# Antibody Fv design against a Pseudomonas peptidase

Target sequence: MPLTKANQQLRRDLKAIALNLEQSCVDLGKLAEKLSDADAIALAGLVGTLYEESSRLAGYADEVKARRIVRGKAQ

Starting Fv, numbered sequentially along each chain: VH: EVQLVESGGGLVQPGGSLRLSCAASGFTYDDYSMHWVRQAPGKGLEWVASIRTSNGKTYYADSVKGRFTISADTSKNTAYLQMNSLRAEDTAVYYCARRPSSGSLDSDDYWGQGTLVTVSS VL: DIQMTQSPSSLSASVGDRVTITCRASQSIYYGLAWYQQKPGKAPKLLIYSDRRLQSGVPSRFSGSRSGTDFTLTISSLQPEDFATYYCQQEDLLGIWTFGQGTKVEIK

Structure prediction before any mutation:
Amino acid sequence: MPLTKANQQLRRDLKAIALNLEQSCVDLGKLAEKLSDADAIALAGLVGTLYEESSRLAGYADEVKARRIVRGKAQ
Amino acid sequence: EVQLVESGGGLVQPGGSLRLSCAASGFTYDDYSMHWVRQAPGKGLEWVASIRTSNGKTYYADSVKGRFTISADTSKNTAYLQMNSLRAEDTAVYYCARRPSSGSLDSDDYWGQGTLVTVSS
Amino acid sequence: DIQMTQSPSSLSASVGDRVTITCRASQSIYYGLAWYQQKPGKAPKLLIYSDRRLQSGVPSRFSGSRSGTDFTLTISSLQPEDFATYYCQQEDLLGIWTFGQGTKVEIK
């Protein structure tokens, strides 16, 4: 059975936010190419944290598709 | 249409030198990293060295520092690995691999088919 | 330096089995994890990038997941062409690569 419109939108929103965060990590990686090795290493922890959050949101989108996360009706 | 072709492998005595080449064709961009990855017989993959074209920076595995030098000639679309002071433990198939600038979300990961280096008395 | 610990080192499975391979990073990684398949005498072939994204042409029976520093490659129903060695790989912000030691998937 297809997802409800509310859950289709929730899945799309989660994927879009995850993609935006992932793109930010890519952009930070390109900027890090201009840094000294020491400064790039110092930035790496922050980039890793952002990527973990992106990956977590992508996982939630998968759970919406699998109906383990469900946006219900307003009652 | 995208290809990477390694060459320059062969049999060499310990202490000798070899220069590997990785010729690229079919790429439409010039901001990338080149990597050498080796695999000893029956063993796993070991990253050896990298060069990034945007800043020219090079990095090496500890096992090869001071002995190997990676370089790239972007006008020829070719990367090189100069291997000096070769040891028996350097015996492996050497692959070159190319990836767009760091952090790419795309699946632009290309590998050659490898060139065998045998270091033996 | 980030170390990738891959398990198991080998496994035996039958066609149709569900196969799970894990990789653990010694610390947070900076980009997504990649999974490679390698057959004897061939170069590694990228299967999955960014933790869970399938490379073009890779069958949907392959999937990847991440929980913190633990990463999983799953093959939902093993096929004859899937008998190979699998490697996880990460790239740091400097462009240094680290591979797991590999998992050989053999026919039972």

All structures and changes in binding described here were computed, not measured.

## Trial 1: heavy D to S at position 106; light L to M at position 93

Together these changes were predicted to improve binding, and the variant became the running best. Light M93, in CDR-L3, packed against target L43, A44 and V47, as leucine had. Heavy position 106 made no steady contact before or after, and heavy S54 lost its hydrogen bond to target E33. Flexible methionine may have suited the hydrophobic patch, but the contacts did not explain the gain.

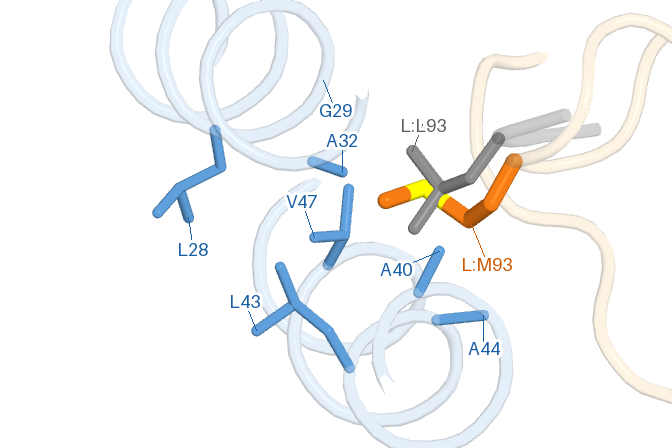
Light L to M at position 93 near target L43, A44 and V47, with the old side chain gray, the new one orange and target residues blue. These views use one predicted model apiece and draw its polar contacts as dashes; some don't hold up in repeat predictions, and the text doesn't count them.

## Trial 2: heavy S to D at position 102

The modelled interface deteriorated. Both residues at this CDR-H3 position only grazed target V26 and K30. Aspartate formed no salt bridge with that lysine, so it may have brought an uncompensated charge close to the target.

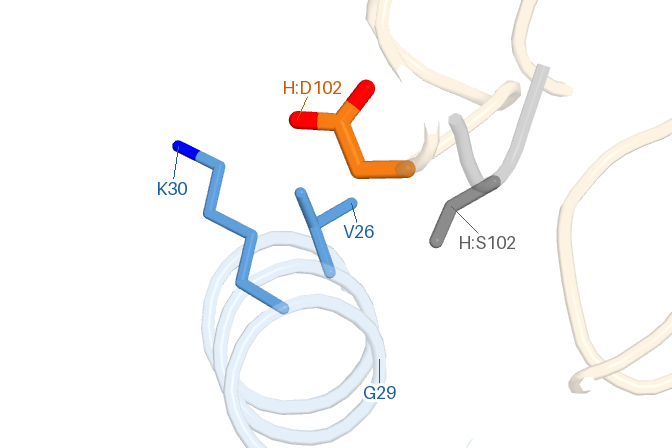
Heavy S to D at position 102, with target V26, G29 and K30.

## Trial 3: light Y to L at position 30 and L to K at 94

The result was a large predicted loss, with no reliable bound structure. Light Y30 had rested against target A44, and light L94 against target D37 and I41. Lysine could in principle pair with the aspartate but may have been a poor neighbor for the isoleucine. Either change could have been responsible.

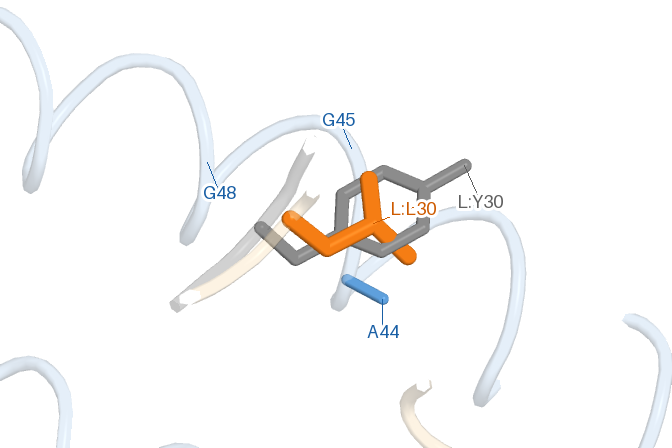
Light Y to L at position 30, with target A44, G45 and G48.

## Trial 4: light Y to H at position 30

This change was predicted to boost binding greatly and was carried forward. Histidine, in CDR-L1, packed against target A44 just as tyrosine had, but the surroundings shifted. Light Y31 gained packing against target Y51, and light M93 against target A32. Light S50 exchanged a backbone hydrogen bond to target Y51 for a side-chain one, while light R66 lost its salt bridge to target E52. The smaller ring may have let neighboring loops settle more closely on the helix.

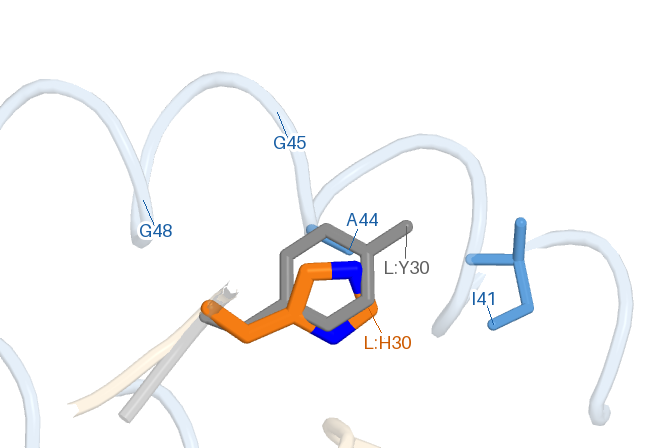
Light Y to H at position 30, with target I41, A44, G45 and G48.

## Trial 5: heavy S to A at position 102; light I to V at 29, G to Q at 32 and R to K at 52

The set was predicted to destabilize the complex severely. Light R52, in CDR-L2, had hydrogen-bonded to target S55, packed against target A58 and formed a salt bridge with target D62. Lysine instead engaged target E22 and Y51, and light S50 lost its side-chain hydrogen bonds to both. The other changed positions had only faint contacts. Losing arginine's reach and multiple hydrogen-bond donors was a plausible cause, though not an isolated one.

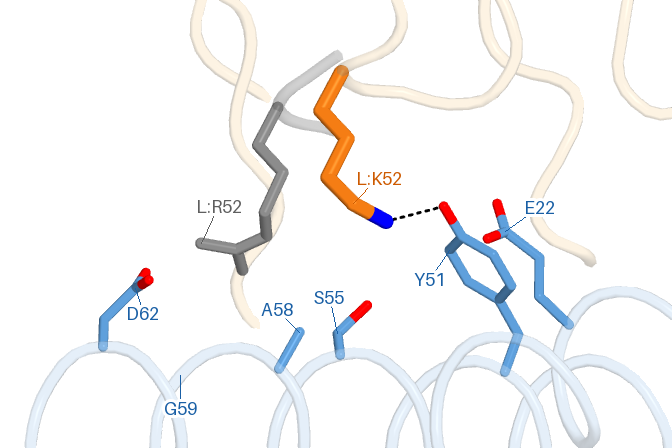
Light R to K at position 52, with target E22, Y51, S55, A58 and D62.

## Trial 6: heavy R to K at position 52 and D to V at 109

Predicted binding was essentially unchanged, and the running best stayed. Heavy K52, in CDR-H2, still packed against target E33 but lacked arginine's salt bridge. Possibly in compensation, the backbone of heavy S102 hydrogen-bonded to that glutamate, and the like-charged heavy D31 no longer lay close to it. Heavy position 109 had no lasting contact in either form.

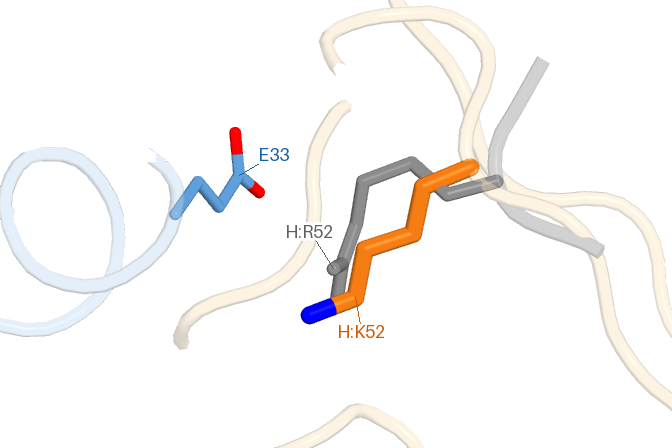
Heavy R to K at position 52, beside target E33.

## Trial 7: light I to H at position 29 and Y to N at 31

The modelled interface deteriorated sharply. Light Y31 had packed against target V47 and Y51, whereas asparagine only brushed the latter. Light position 29 lost its faint contact with target G48, and light H30 its packing against target A44. A small polar side chain probably could not replace the aromatic ring, although the histidine at 29 may also have distorted the loop.

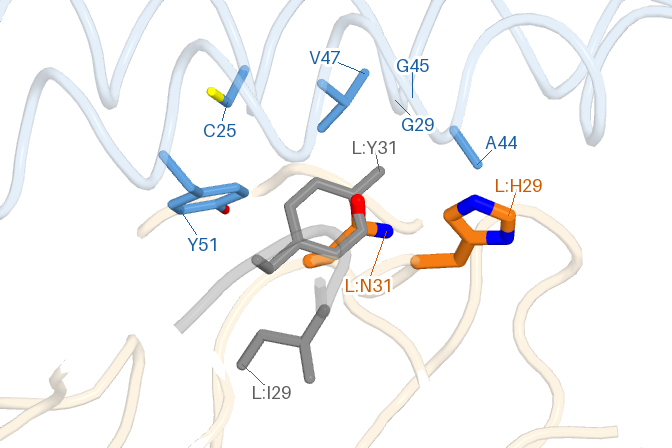
Light Y to N at position 31 and I to H at 29, with target A44, G45, V47 and Y51.

## Trial 8: heavy R to K at position 52, R to S at 99 and S to P at 102; light R to E at 53

This combination gave a predicted gain and became the running best. Light position 53 switched salt-bridge partners, from target E22 with arginine to target K15 with glutamate. Heavy K52 this time kept both the packing and the salt bridge with target E33, and heavy D31 was no longer near that like charge. Heavy position 99 had no steady contact, and heavy P102 only skimmed target V26. The new charge pairing or a stiffer CDR-H3 may have helped, but their effects could not be separated.

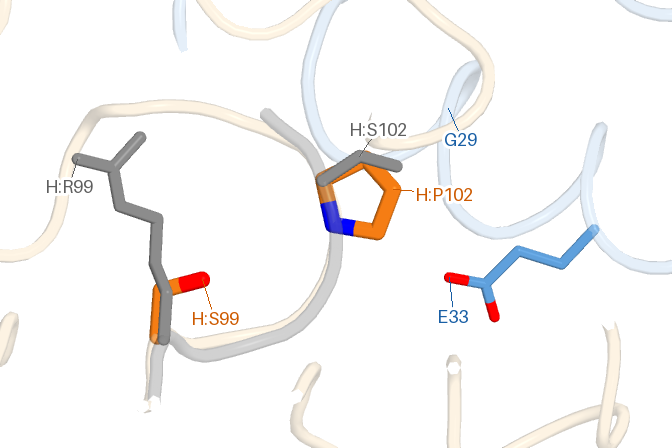
Heavy S to P at position 102 and R to S at 99, with target G29 and E33.

## Trial 9: heavy P to S at position 102; light H to Y at 30, G to N at 32 and M to L at 93

These changes were predicted to impair binding heavily, and the complex could not be modelled with confidence. Three restored starting residues, including the tyrosine whose replacement had helped in trial 4. Light G32 had lain beside target Y51, where there may have been little room for a side chain.

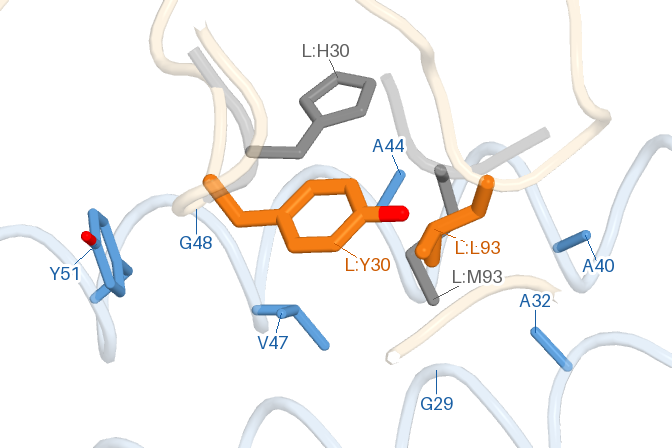
Light M to L at position 93 and H to Y at 30, with target A40, A44, V47 and G48.

## Trial 10: light Y to R at position 31, S to I at 50, E to S at 53 and L to G at 94

A large predicted loss followed, with no dependable placement on the target. Every replaced residue had held a contact: light Y31 and L94 through packing, light S50 through hydrogen bonds to target E22 and Y51, and light E53 through its salt bridge. The replacements were chemically ill suited to those roles, so the damage may have been cumulative.

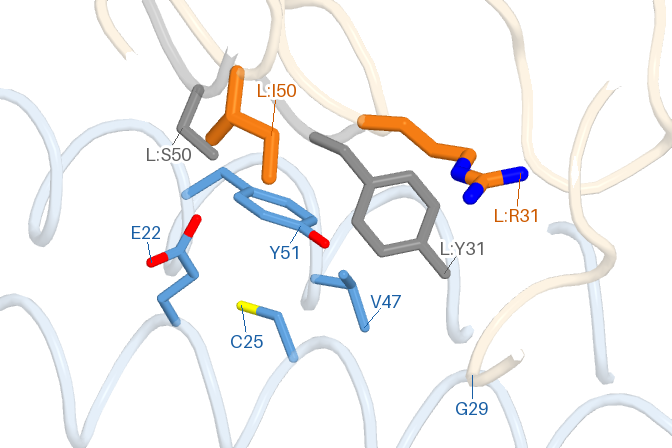
Light S to I at position 50 and Y to R at 31, with target E22, V47 and Y51.

## Trial 11: heavy K to Y at position 57, S to G at 101 and S to T at 104; light D to L at 51

The changes were predicted to diminish binding greatly, leaving the binding mode uncertain. Heavy K57 had hydrogen-bonded to the backbone of target loop residue L35 and formed a salt bridge with target D37. Light D51 had hydrogen-bonded to target S55. Tyrosine lacks the charge and leucine the polar group, which probably mattered more than altering the lightly touching serines.

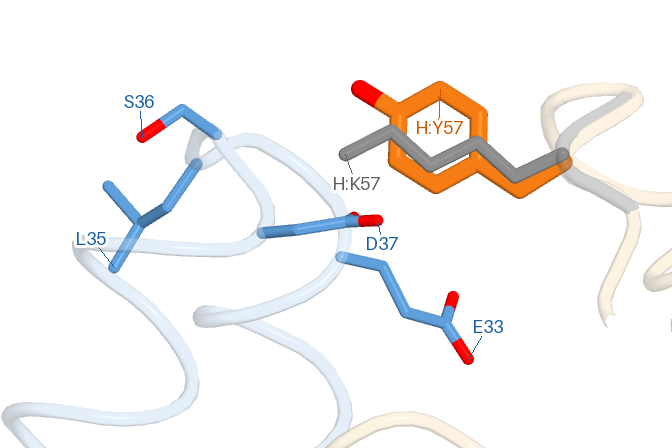
Heavy K to Y at position 57, laid onto the earlier design's pose, with target L35, S36 and D37.

## Trial 12: heavy S to T at position 104 and L to Y at 105; light S to A at 50 and L to S at 94

The modelled interface deteriorated badly. Heavy L105 had packed against target E22 and V26, but tyrosine kept only the glutamate. Light A50 lacked the hydroxyl for serine's hydrogen bonds, and neither light S94 nor heavy T104 held a steady contact. Heavy K52, S54 and N55 also lost contacts with target E33, suggesting that the disturbance spread.

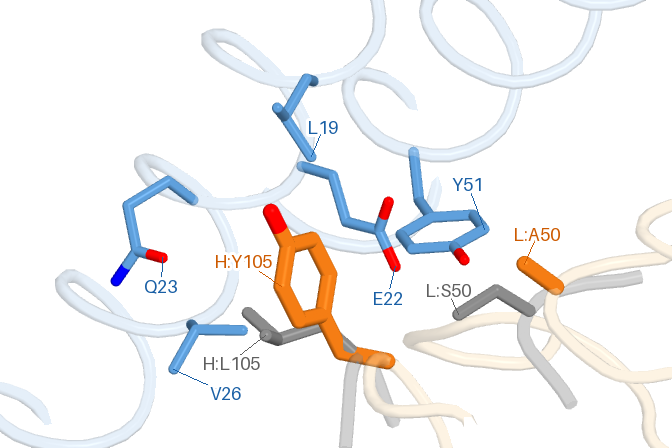
Heavy L to Y at position 105 and light S to A at 50, with target E22, V26 and Y51.

## Trial 13: heavy N to K at position 55; light D to H at 51, M to F at 93 and L to I at 94

This set was predicted to destabilize the complex greatly. Light F93 extended methionine's packing to target G29 and A32, but light I94 lost target I41. Light H51 packed against target Y51, giving up the hydrogen bond to target S55. Heavy K55 lost asparagine's bond to the backbone of target E33, and heavy K52, S54 and K57 shed contacts too. Broader packing apparently did not make up for the weakened polar network.

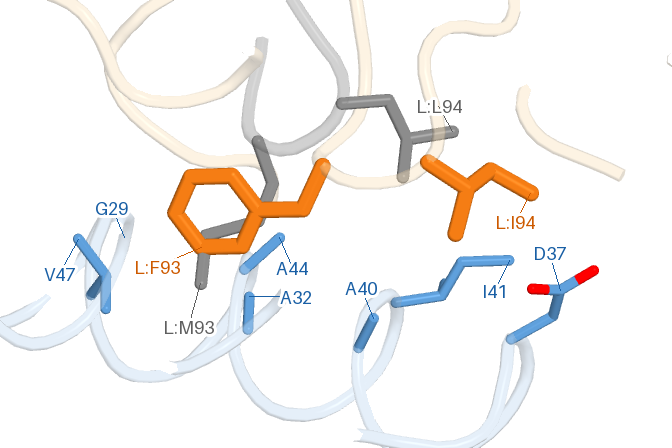
Light M to F at position 93 and L to I at 94, with target G29, A32, D37, I41 and A44.

## Trial 14: heavy K to Q at position 52, Y to M at 59 and G to Y at 103; light H to T at 30

The outcome was a steep predicted loss. Heavy Q52 could not form the salt bridge to target E33, and heavy M59 lost tyrosine's hydrogen bond and packing with target D37. Heavy S54, N55 and K57 lost hydrogen bonds as well. Heavy Y103 gained packing against target V26 and G29, and light T30 against target V47, but the loosening of CDR-H2 probably outweighed both.

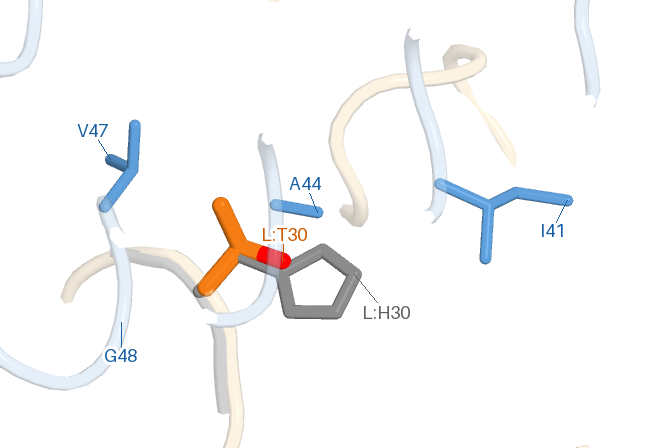
Light H to T at position 30, with target I41, A44, V47 and G48.

## Trial 15: heavy K to L at position 57; light Y to F at 31, G to D at 32 and R to K at 52

Binding was predicted to diminish sharply, and no trustworthy bound structure emerged. Leucine could not reproduce the salt bridge from heavy K57 to target D37, and light K52 had already failed to keep arginine's contacts in trial 5. Aspartate at light 32 may also have crowded target Y51. The phenylalanine's own effect remained unknown.

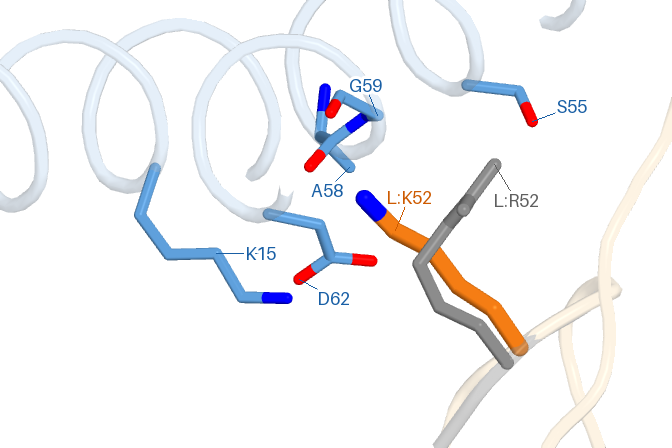
Light R to K at position 52, laid onto the earlier design's pose, with target S55, A58 and D62.

## Trial 16: heavy K to H at position 52

This change was predicted to impair binding. Lysine had packed and formed a salt bridge with target E33, whereas histidine made no steady contact. Light E53 also lost its salt bridge to target K15. Histidine, shorter and mostly neutral, probably lacked the reach and charge that lysine and arginine offered.

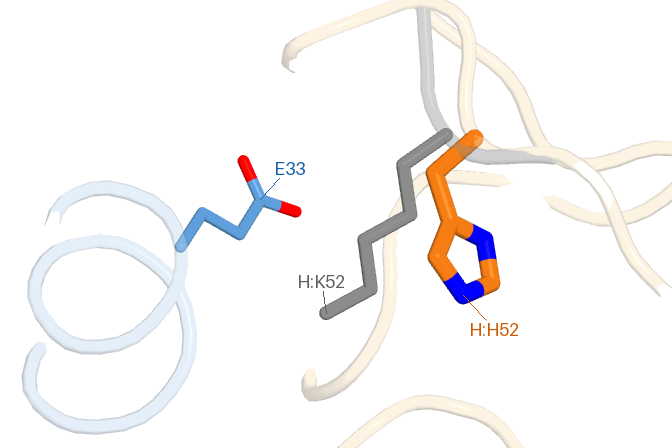
Heavy K to H at position 52, beside target E33.

## The final design

The best design overall came from trial 8 and included the changes from trials 1 and 4. It showed a large predicted gain over the start, with a confidently modelled interface.

Final sequence: VH: EVQLVESGGGLVQPGGSLRLSCAASGFTYDDYSMHWVRQAPGKGLEWVASIKTSNGKTYYADSVKGRFTISADTSKNTAYLQMNSLRAEDTAVYYCARSPSPGSLSSDDYWGQGTLVTVSS VL: DIQMTQSPSSLSASVGDRVTITCRASQSIHYGLAWYQQKPGKAPKLLIYSDRELQSGVPSRFSGSRSGTDFTLTISSLQPEDFATYYCQQEDMLGIWTFGQGTKVEIK

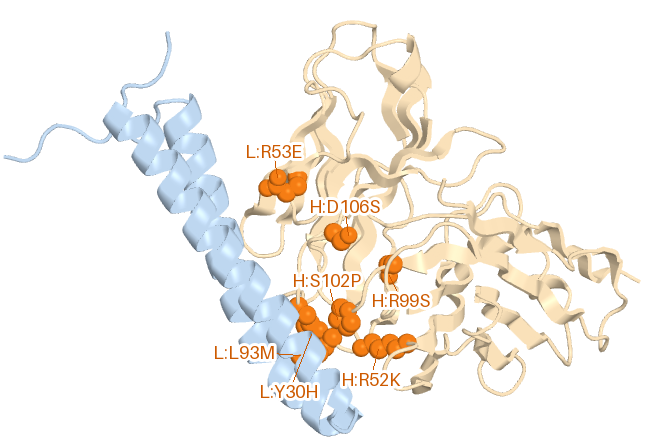
The final complex, with the target pale blue, the binder pale orange and side chains that differ from the start as orange spheres.

## What this target wants from a binder

The predictions favored a polar CDR-H2 against target E33, L35 and D37: a long positive side chain at heavy 52, lysine at heavy 57, and hydrogen bonds from heavy S54, N55 and Y59. On the helices they favored packing by light H30, Y31, M93 and L94 across target A40 to Y51, and by heavy L105 against target V26. In CDR-L2, the favored set was light S50 and D51 for hydrogen bonds, light R52 reaching target S55 and D62, and light E53 opposite target K15.

Single changes gave the clearest evidence: histidine was preferred to tyrosine at light 30, while aspartate at heavy 102 and histidine at heavy 52 were disfavored. Less certainly, because the changes came in groups, the predictions argued against enlarging light G32, shrinking light Y31 or L94, and trading polar anchors for extra packing.